# Mutating a minibinder against an HTH AsnC-type domain-containing protein

One threonine of the target, an HTH AsnC-type domain-containing protein from Pseudomonadota, met two parts of the binder at once: it paired through its backbone with a strand and packed against a phenylalanine from a helix.

Target sequence: MTRKGSAAELDAIDRKLMAALRENSRLPVSQLATMLDIPRAQVYARLERLESEGVIDGYTVRLGQAYSKTRLRAHVMIKTLPRLCQEVEMKLPDIPEVSAVYAISGEYDIIVMVEAADSIEMNELINRIGLLEGVERTTTSIILAAKLER

Starting binder, 94 residues: HGVRALAADIARYIAERAAELGLLNENLPGSIRLGARISVEGGEKTLILPIEQEASDLEDPEAREAKRRLFAFFQEVLHKINELEAEYNRARAQ

Structure prediction before any mutation:
């Protein structure tokens, strides 16, 4: 929820600003101003608004393919007992190897994104997920290549 | 050429290696299964091999070992894919 209590109204410049930052968040404000054809003061003001309103909730790093190719990454689809689905969802973020948790529709209830250093660590991680109370079944799909990540 | 040849090499490697390691579904204990899915995008097909398990498999030592071997197998597959991609990229650069 935004700090102003309503959905943020994003104009075309806001969208271009966020797209530029999604590509490279280390761009200097002067370069962003040039790219967007607006004054630097306006870039600062827009960033401050987007952050304070929660449209930009944070920044992170995107790991390179040379590093990522040395690791196992997976999607894990999780089927839960209906009465325990929320409990499972609340516990999954406590697992450091879990980078995303999604509630989904369909045969499965939850998808998580996970990463591990090797097969031994991945197997232990999937065991830990499967041992959570309420988890009935998991289906793990190893990511063999990432074709696009934004 | 390269894309079709690479996919065929990967598929052959996966099939032959899984058979050598006894990881075909008829040889997997409990509810442990190696699934197979075809993803079609822009006319291109991609094989997806999920590893399925049920909660009861976690209490069965034989099923736990089979799952460990499947994850080790996929680590081997990932390594092989990286090698083949590097070879194909070098060949294309010439």
């Amino acid at each position: 929820m935004t700090r102003k209590g309503s959905a943020a109204e994003l104009d075309a410049i806001d969208r271009k600003l966020m797209a530029a930052l999604r590509e490279n968040s280390r761009l200097p404000v002067s370069q962003l101003a040039t790219m967007l054809d607006i004054p630097r003061a306006q870039v600062y003001a827009r960033l401050e608004r987007l952050e304070s309103e929660g449209v930009i909730d944070g920044y992170t790093v995107r790991l390179g393919q040379a590093y990522s190719k040395t690791r196992l990454r997976a999607h894990v689809m999780i089927k839960t007992l209906p009465r325990l689905c929320q409990e499972v969802e609340m516990k999954l973020p406590d697992i450091p190897e879990v980078s995303a948790v999604y509630a989904i529709s369909g045969e499965y209830d939850i998808i998580v994104m996970v990463e591990a250093a090797d097969s031994i660590e991945m197997n232990e991680l999937i065991n830990r997920i499967g041992l959570l109370e309420g988890v009935e079944r998991t289906t793990t799909s190893i990511i063999l290549a990432a074709k696009l990540e934004r | 050429h390269g894309v079709r040849a690479l996919a065929a090499d990967i598929a052959r490697y996966i099939a032959e290696r899984a058979a050598e390691l006894g990881l075909l579904n008829e040889n997997l204990p409990g509810s442990i299964r190696l699934g197979a899915r075809i993803s079609v995008e822009g006319g291109e097909k991609t094989l997806i091999l999920p590893i399925e398990q049920e909660a009861s498999d976690l209490e069965d030592p034989e099923a736990r070992e089979a799952k460990r071997r499947l994850f080790a197998f996929f680590q081997e597959v990932l390594h092989k894919i990286n090698e083949l991609e590097a070879e194909y990229n070098r060949a294309r650069a010439q």

That threonine was Thr140. The binder's second strand ran alongside it, while the third helix lay across target residues including Ser119, Asn123 and Leu144. All structures and outcomes here were computed, and none was measured. Each trial made one mutation in the incumbent, the best design up to that point.

## Trial 1: p.Asn82Gly

At first pass, p.Asn82Gly seemed neutral for predicted binding. Asn82, in the binder's third helix, had rested against target Lys69. Glycine kept no lasting contact, and binder Gln75 stopped packing against target Ser119. Apparently neither contact counted for much, and the incumbent stayed.

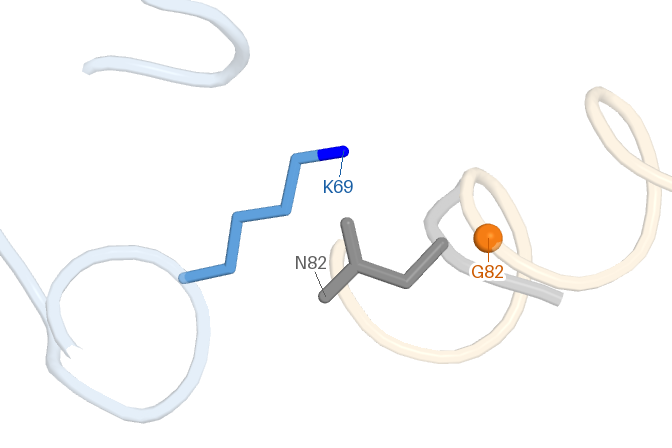
Close-up of p.Asn82Gly, with the old side chain in gray, the new residue in orange and target Lys69 in blue. The close-ups each come from a single predicted structure, whose polar contacts are dashed; the discussion ignores those that don't recur across predictions.

## Trial 2: p.Leu78Gln

The verdict on p.Leu78Gln was that it seemed not to matter for modelled binding. This third-helix position traded packing against target Leu144 for hydrogen bonds to the backbone of target Arg71 and Ile143, while binder Val77 moved into contact with Leu144. Gains and losses may have cancelled. Leucine was retained.

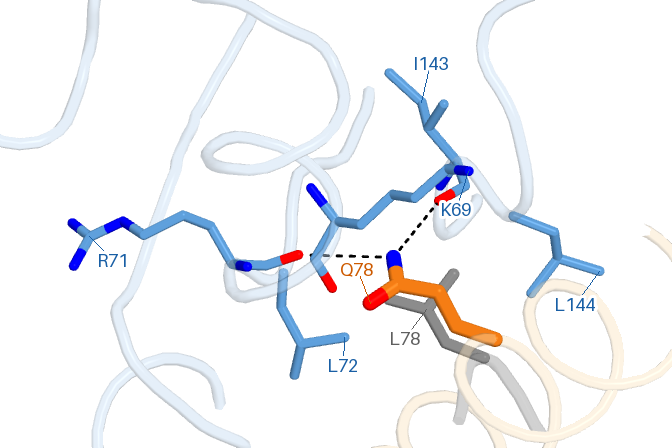
The mutation p.Leu78Gln with target Lys69, Arg71, Leu72, Ile143 and Leu144.

## Trial 3: p.Arg37Ala

Predicted binding, given p.Arg37Ala, stayed level. Arg37, on the binder's first strand, had only grazed target Met77, and alanine made no persistent contact. The salt bridge from binder Glu85 to target Lys69 also disappeared, at no evident cost. The incumbent stood.

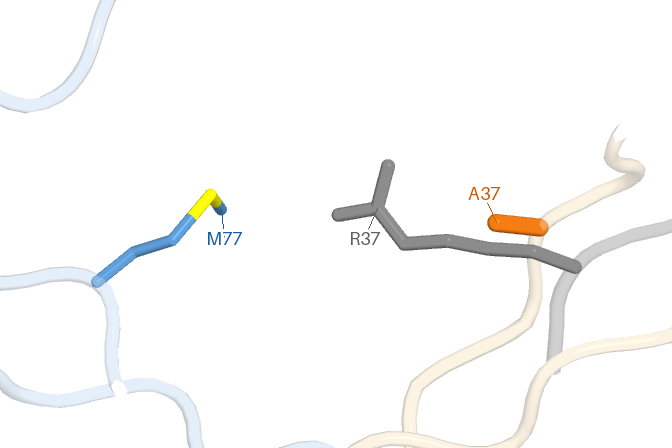
The mutation p.Arg37Ala with target Met77.

## Trial 4: p.Ile51Thr

The binder was changed by p.Ile51Thr, and what followed was a large impairment of predicted binding. Ile51, on the second strand, had hydrogen-bonded backbone to backbone with target Thr140. The variant could not be placed reliably, so its contacts were unknown. Threonine offers the same backbone groups, which suggested that the hydrophobic side chain had helped hold the strand in place. Isoleucine was kept.

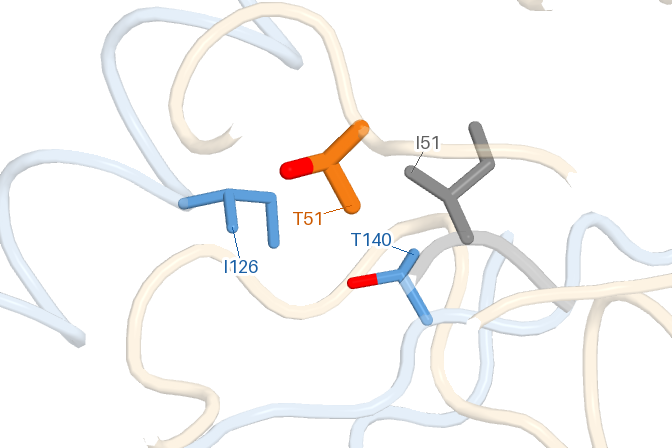
The p.Ile51Thr variant laid onto the earlier design's pose, with target Ile126 and Thr140.

## Trial 5: p.Pro50Asn

On a quick reading, p.Pro50Asn seemed to help predicted binding greatly. Proline had packed against target Thr139, and asparagine reached Ser141 as well. Along the same binder strand, Leu49 gained a backbone hydrogen bond with target Ile142 and Leu47 met target Leu144. Elsewhere, binder Phe71 left target Ser119.

Proline lacks an amide hydrogen and restricts the backbone, so its removal plausibly let the strands pair further. This variant became the incumbent.

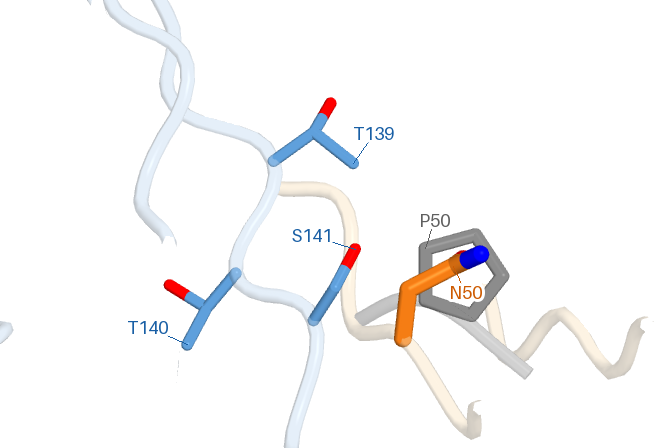
The mutation p.Pro50Asn with target Thr139, Thr140 and Ser141.

## Trial 6: p.Leu49Thr

The assessment of p.Leu49Thr was that it seemed to hurt computed binding. Leucine had paired with the backbone of target Ile142 and packed against Leu144, whereas threonine only brushed these residues, Thr140 and Ser141. Binder Lys67 gained a hydrogen bond to the backbone of target Asn123. Although threonine suits strands, a larger nonpolar side chain probably seated this one better. Leucine stayed.

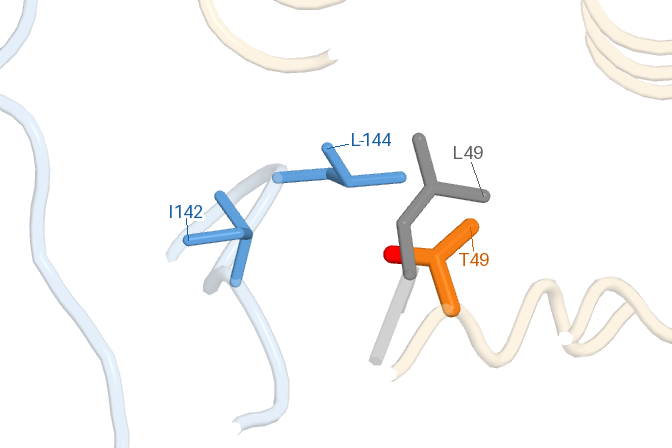
The mutation p.Leu49Thr with target Ile142 and Leu144.

## Trial 7: p.Gln75Ile

Expected binding, given p.Gln75Ile, dropped sharply. Gln75, in the binder's third helix, had packed against target Leu72, Asp118 and Ser119, hydrogen-bonding to both the backbone and side chain of the serine. Isoleucine kept only the first two contacts. Binder Phe71 regained Ser119, and binder Glu85 lost its salt bridge. The likeliest cause of the drop was isoleucine's inability to replace the amide's hydrogen bonds. The mutation was discarded.

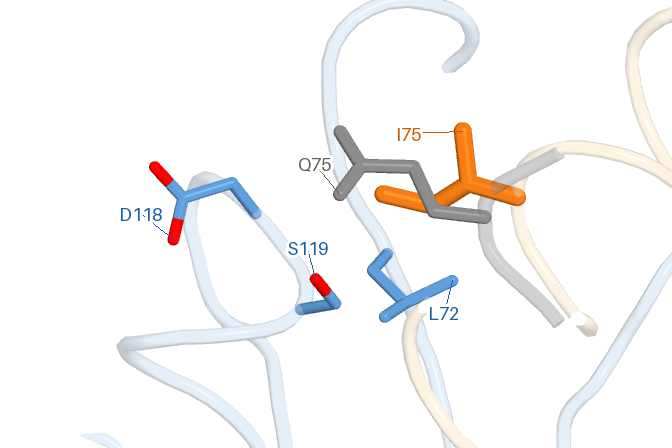
The mutation p.Gln75Ile with target Leu72, Asp118 and Ser119.

## Trial 8: p.Leu47Val

The binder was altered by p.Leu47Val, and the predicted result was enhanced binding. Both side chains packed against target Leu144. Binder Lys67 gained a bond to the backbone of target Asn123 and binder Phe71 touched target Ser119, while the Glu85 salt bridge was lost.

Each of those shifts had also occurred in a poorer variant, so the contacts explained little. Valine's preference for strands may have steadied the second strand. The new incumbent carried Val47 and Asn50.

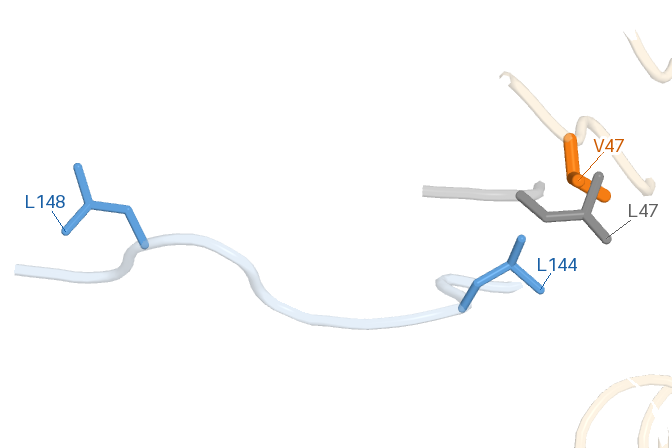
The mutation p.Leu47Val with target Leu144 and Leu148.

## Trial 9: p.Phe71Ser

At first look, p.Phe71Ser seemed to hurt predicted binding severely. From the third helix, the ring had contacted target Ser119, Met122, Asn123, Ile126, Thr140 and Ile142. Serine scarcely reached Ser119 and Asn123.

The binder shifted, gaining contacts through Val47, Ile48 and Leu49, while its Arg68 came away from target Asn123. Extra strand contacts apparently could not replace a ring filling the space between the target's helix and strand. Phenylalanine was kept.

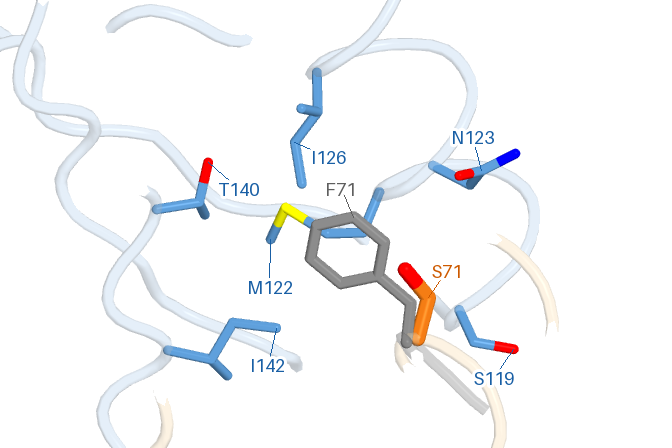
The mutation p.Phe71Ser with target Ser119, Met122, Asn123, Ile126, Thr140 and Ile142.

## Trial 10: p.Lys67Ile

The finding for p.Lys67Ile was that it seemed to make little difference to modelled binding. Lys67, in the binder's third helix, had hydrogen-bonded to target Asn123 and Asn127, and isoleucine merely skimmed Asn123. Those bonds may have been worth little more than bonds to water. The incumbent was unchanged.

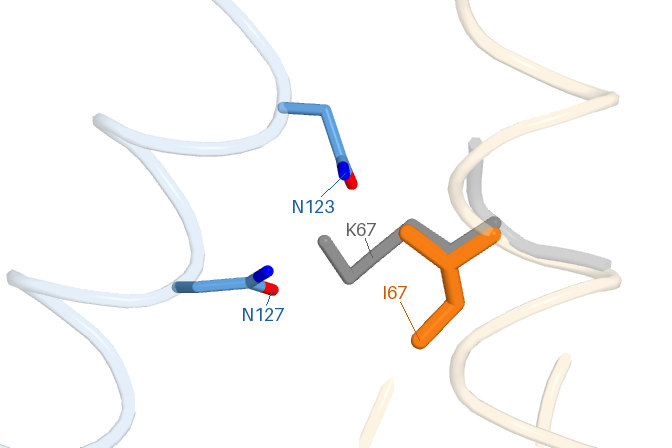
The mutation p.Lys67Ile with target Asn123 and Asn127.

## Trial 11: p.Arg68Val

With p.Arg68Val, computed binding fell. Arginine had packed against target Asn123, which valine hardly reached, and neighboring binder Lys67 lost its bond to that residue's backbone. Since the previous trial had tolerated losing this bond, reduced packing or valine's poor fit to helices was the more plausible cause. Arginine stayed.

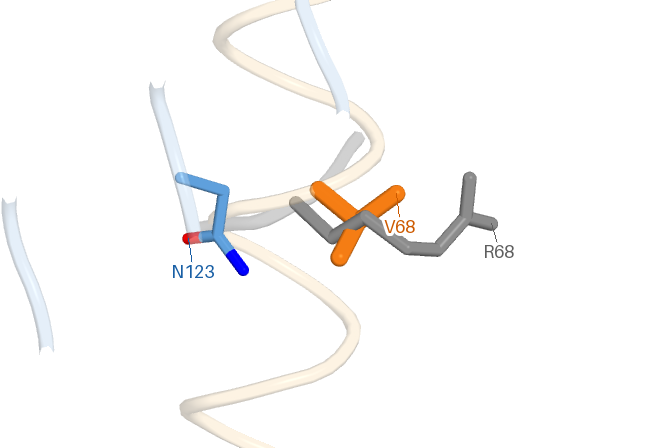
The mutation p.Arg68Val with target Asn123.

## Trial 12: p.Gly43Asn

The binder received p.Gly43Asn, with no net effect on predicted binding. Neither residue at this loop position held a stable contact with the target. Asparagine can adopt some of the turn conformations that suit glycine, which may have explained the tolerance. Glycine was retained.

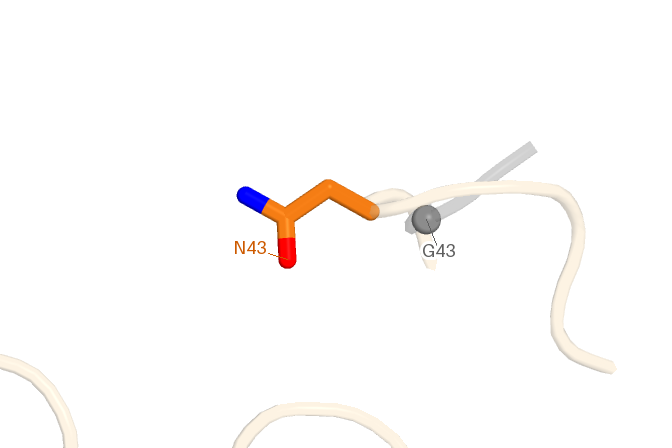
The mutation p.Gly43Asn, with the old binder laid onto the new pose and no target residue near enough to draw.

## Trial 13: p.Val47Pro

In brief, p.Val47Pro seemed to hurt expected binding. Proline still packed against target Leu144, and binder Leu78 even gained a contact with target Leu72, so lost contacts did not account for the result. Proline probably distorted a strand that had accommodated leucine and favored valine. The incumbent held.

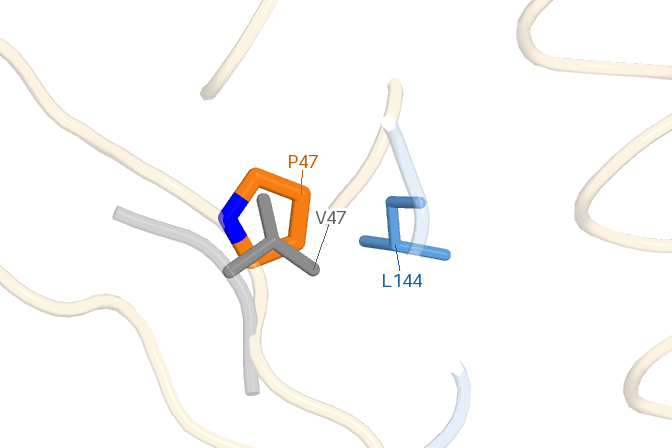
The mutation p.Val47Pro with target Leu144.

## Trial 14: p.Lys67Leu

The conclusion on p.Lys67Leu was that it seemed not to affect predicted binding. Hydrogen bonds to target Asn123 and Asn127 gave way to glancing contacts. Binder Arg68 also lost its packing against Asn123, as did binder Phe71 against target Ser119 and Ile142. As with isoleucine, lysine's bonds appeared dispensable, but the mutation was not carried forward.

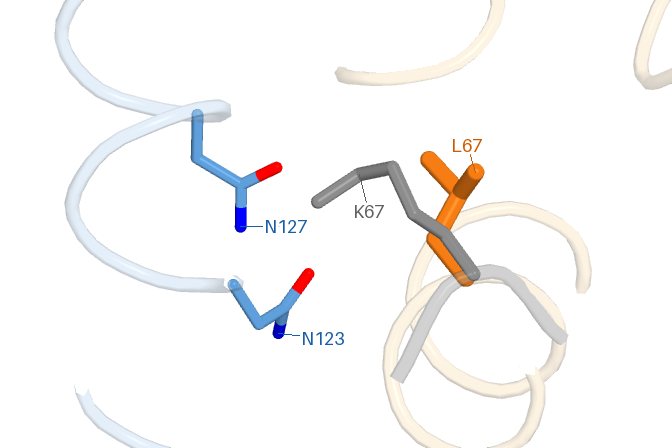
The mutation p.Lys67Leu with target Asn123 and Asn127.

## Trial 15: p.Lys45Val

Modelled binding, given p.Lys45Val, rose. Lysine, early in the second strand, had made no lasting target contact, but valine paired through its backbone with target Ala146. Binder Gly43 gained a backbone hydrogen bond with target Leu148, and binder Leu6 and Glu44 packed against target Leu148 and Ala145, respectively.

In exchange, binder Val47 and Phe71 lost their respective packing against target Leu144 and Ile142, and Lys67 lost its bond to the target backbone. Valine's strand preference plausibly extended the pairing, and the mutation was kept.

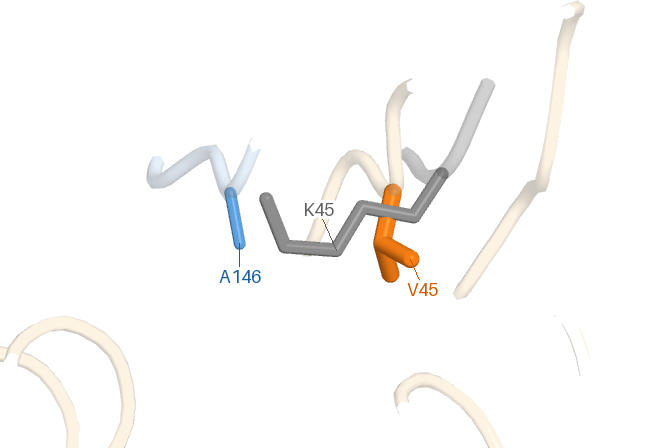
The mutation p.Lys45Val with target Ala146, the old binder laid onto the new pose.

## The design combining p.Lys45Val, p.Leu47Val and p.Pro50Asn

The last incumbent was the best overall, with a confidently modelled interface and far better predicted binding than the start.

Final sequence: HGVRALAADIARYIAERAAELGLLNENLPGSIRLGARISVEGGEVTVILNIEQEASDLEDPEAREAKRRLFAFFQEVLHKINELEAEYNRARAQ

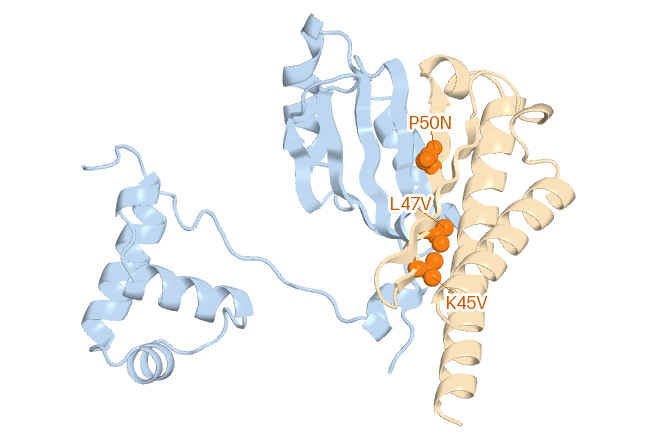
The final complex, with the target pale blue, the binder pale orange and the side chains of Val45, Val47 and Asn50 as orange spheres.

## What this target wanted from a binder

The predictions favored a long binder strand paired with the target from Glu136 to Leu148, finally through the backbones of binder positions 43, 45, 47, 49, 51, 53 and 55. They preferred strand-forming valine at 45 and 47, asparagine over proline at 50, and hydrophobic leucine and isoleucine at 49 and 51.

On the binder's third helix, they favored a large aromatic side chain at 71, an amide at 75 able to hydrogen-bond with target Ser119, and long arginine over short valine at 68. Binder positions 37, 43, 67, 78 and 82 tolerated the substitutions tried, although all were tested before the pairing reached target Leu148.

The changes to avoid, by these predictions, were proline within the pairing strand, threonine at 49 or 51, a small polar residue at 71, and β-branched hydrophobic residues at 68 or 75.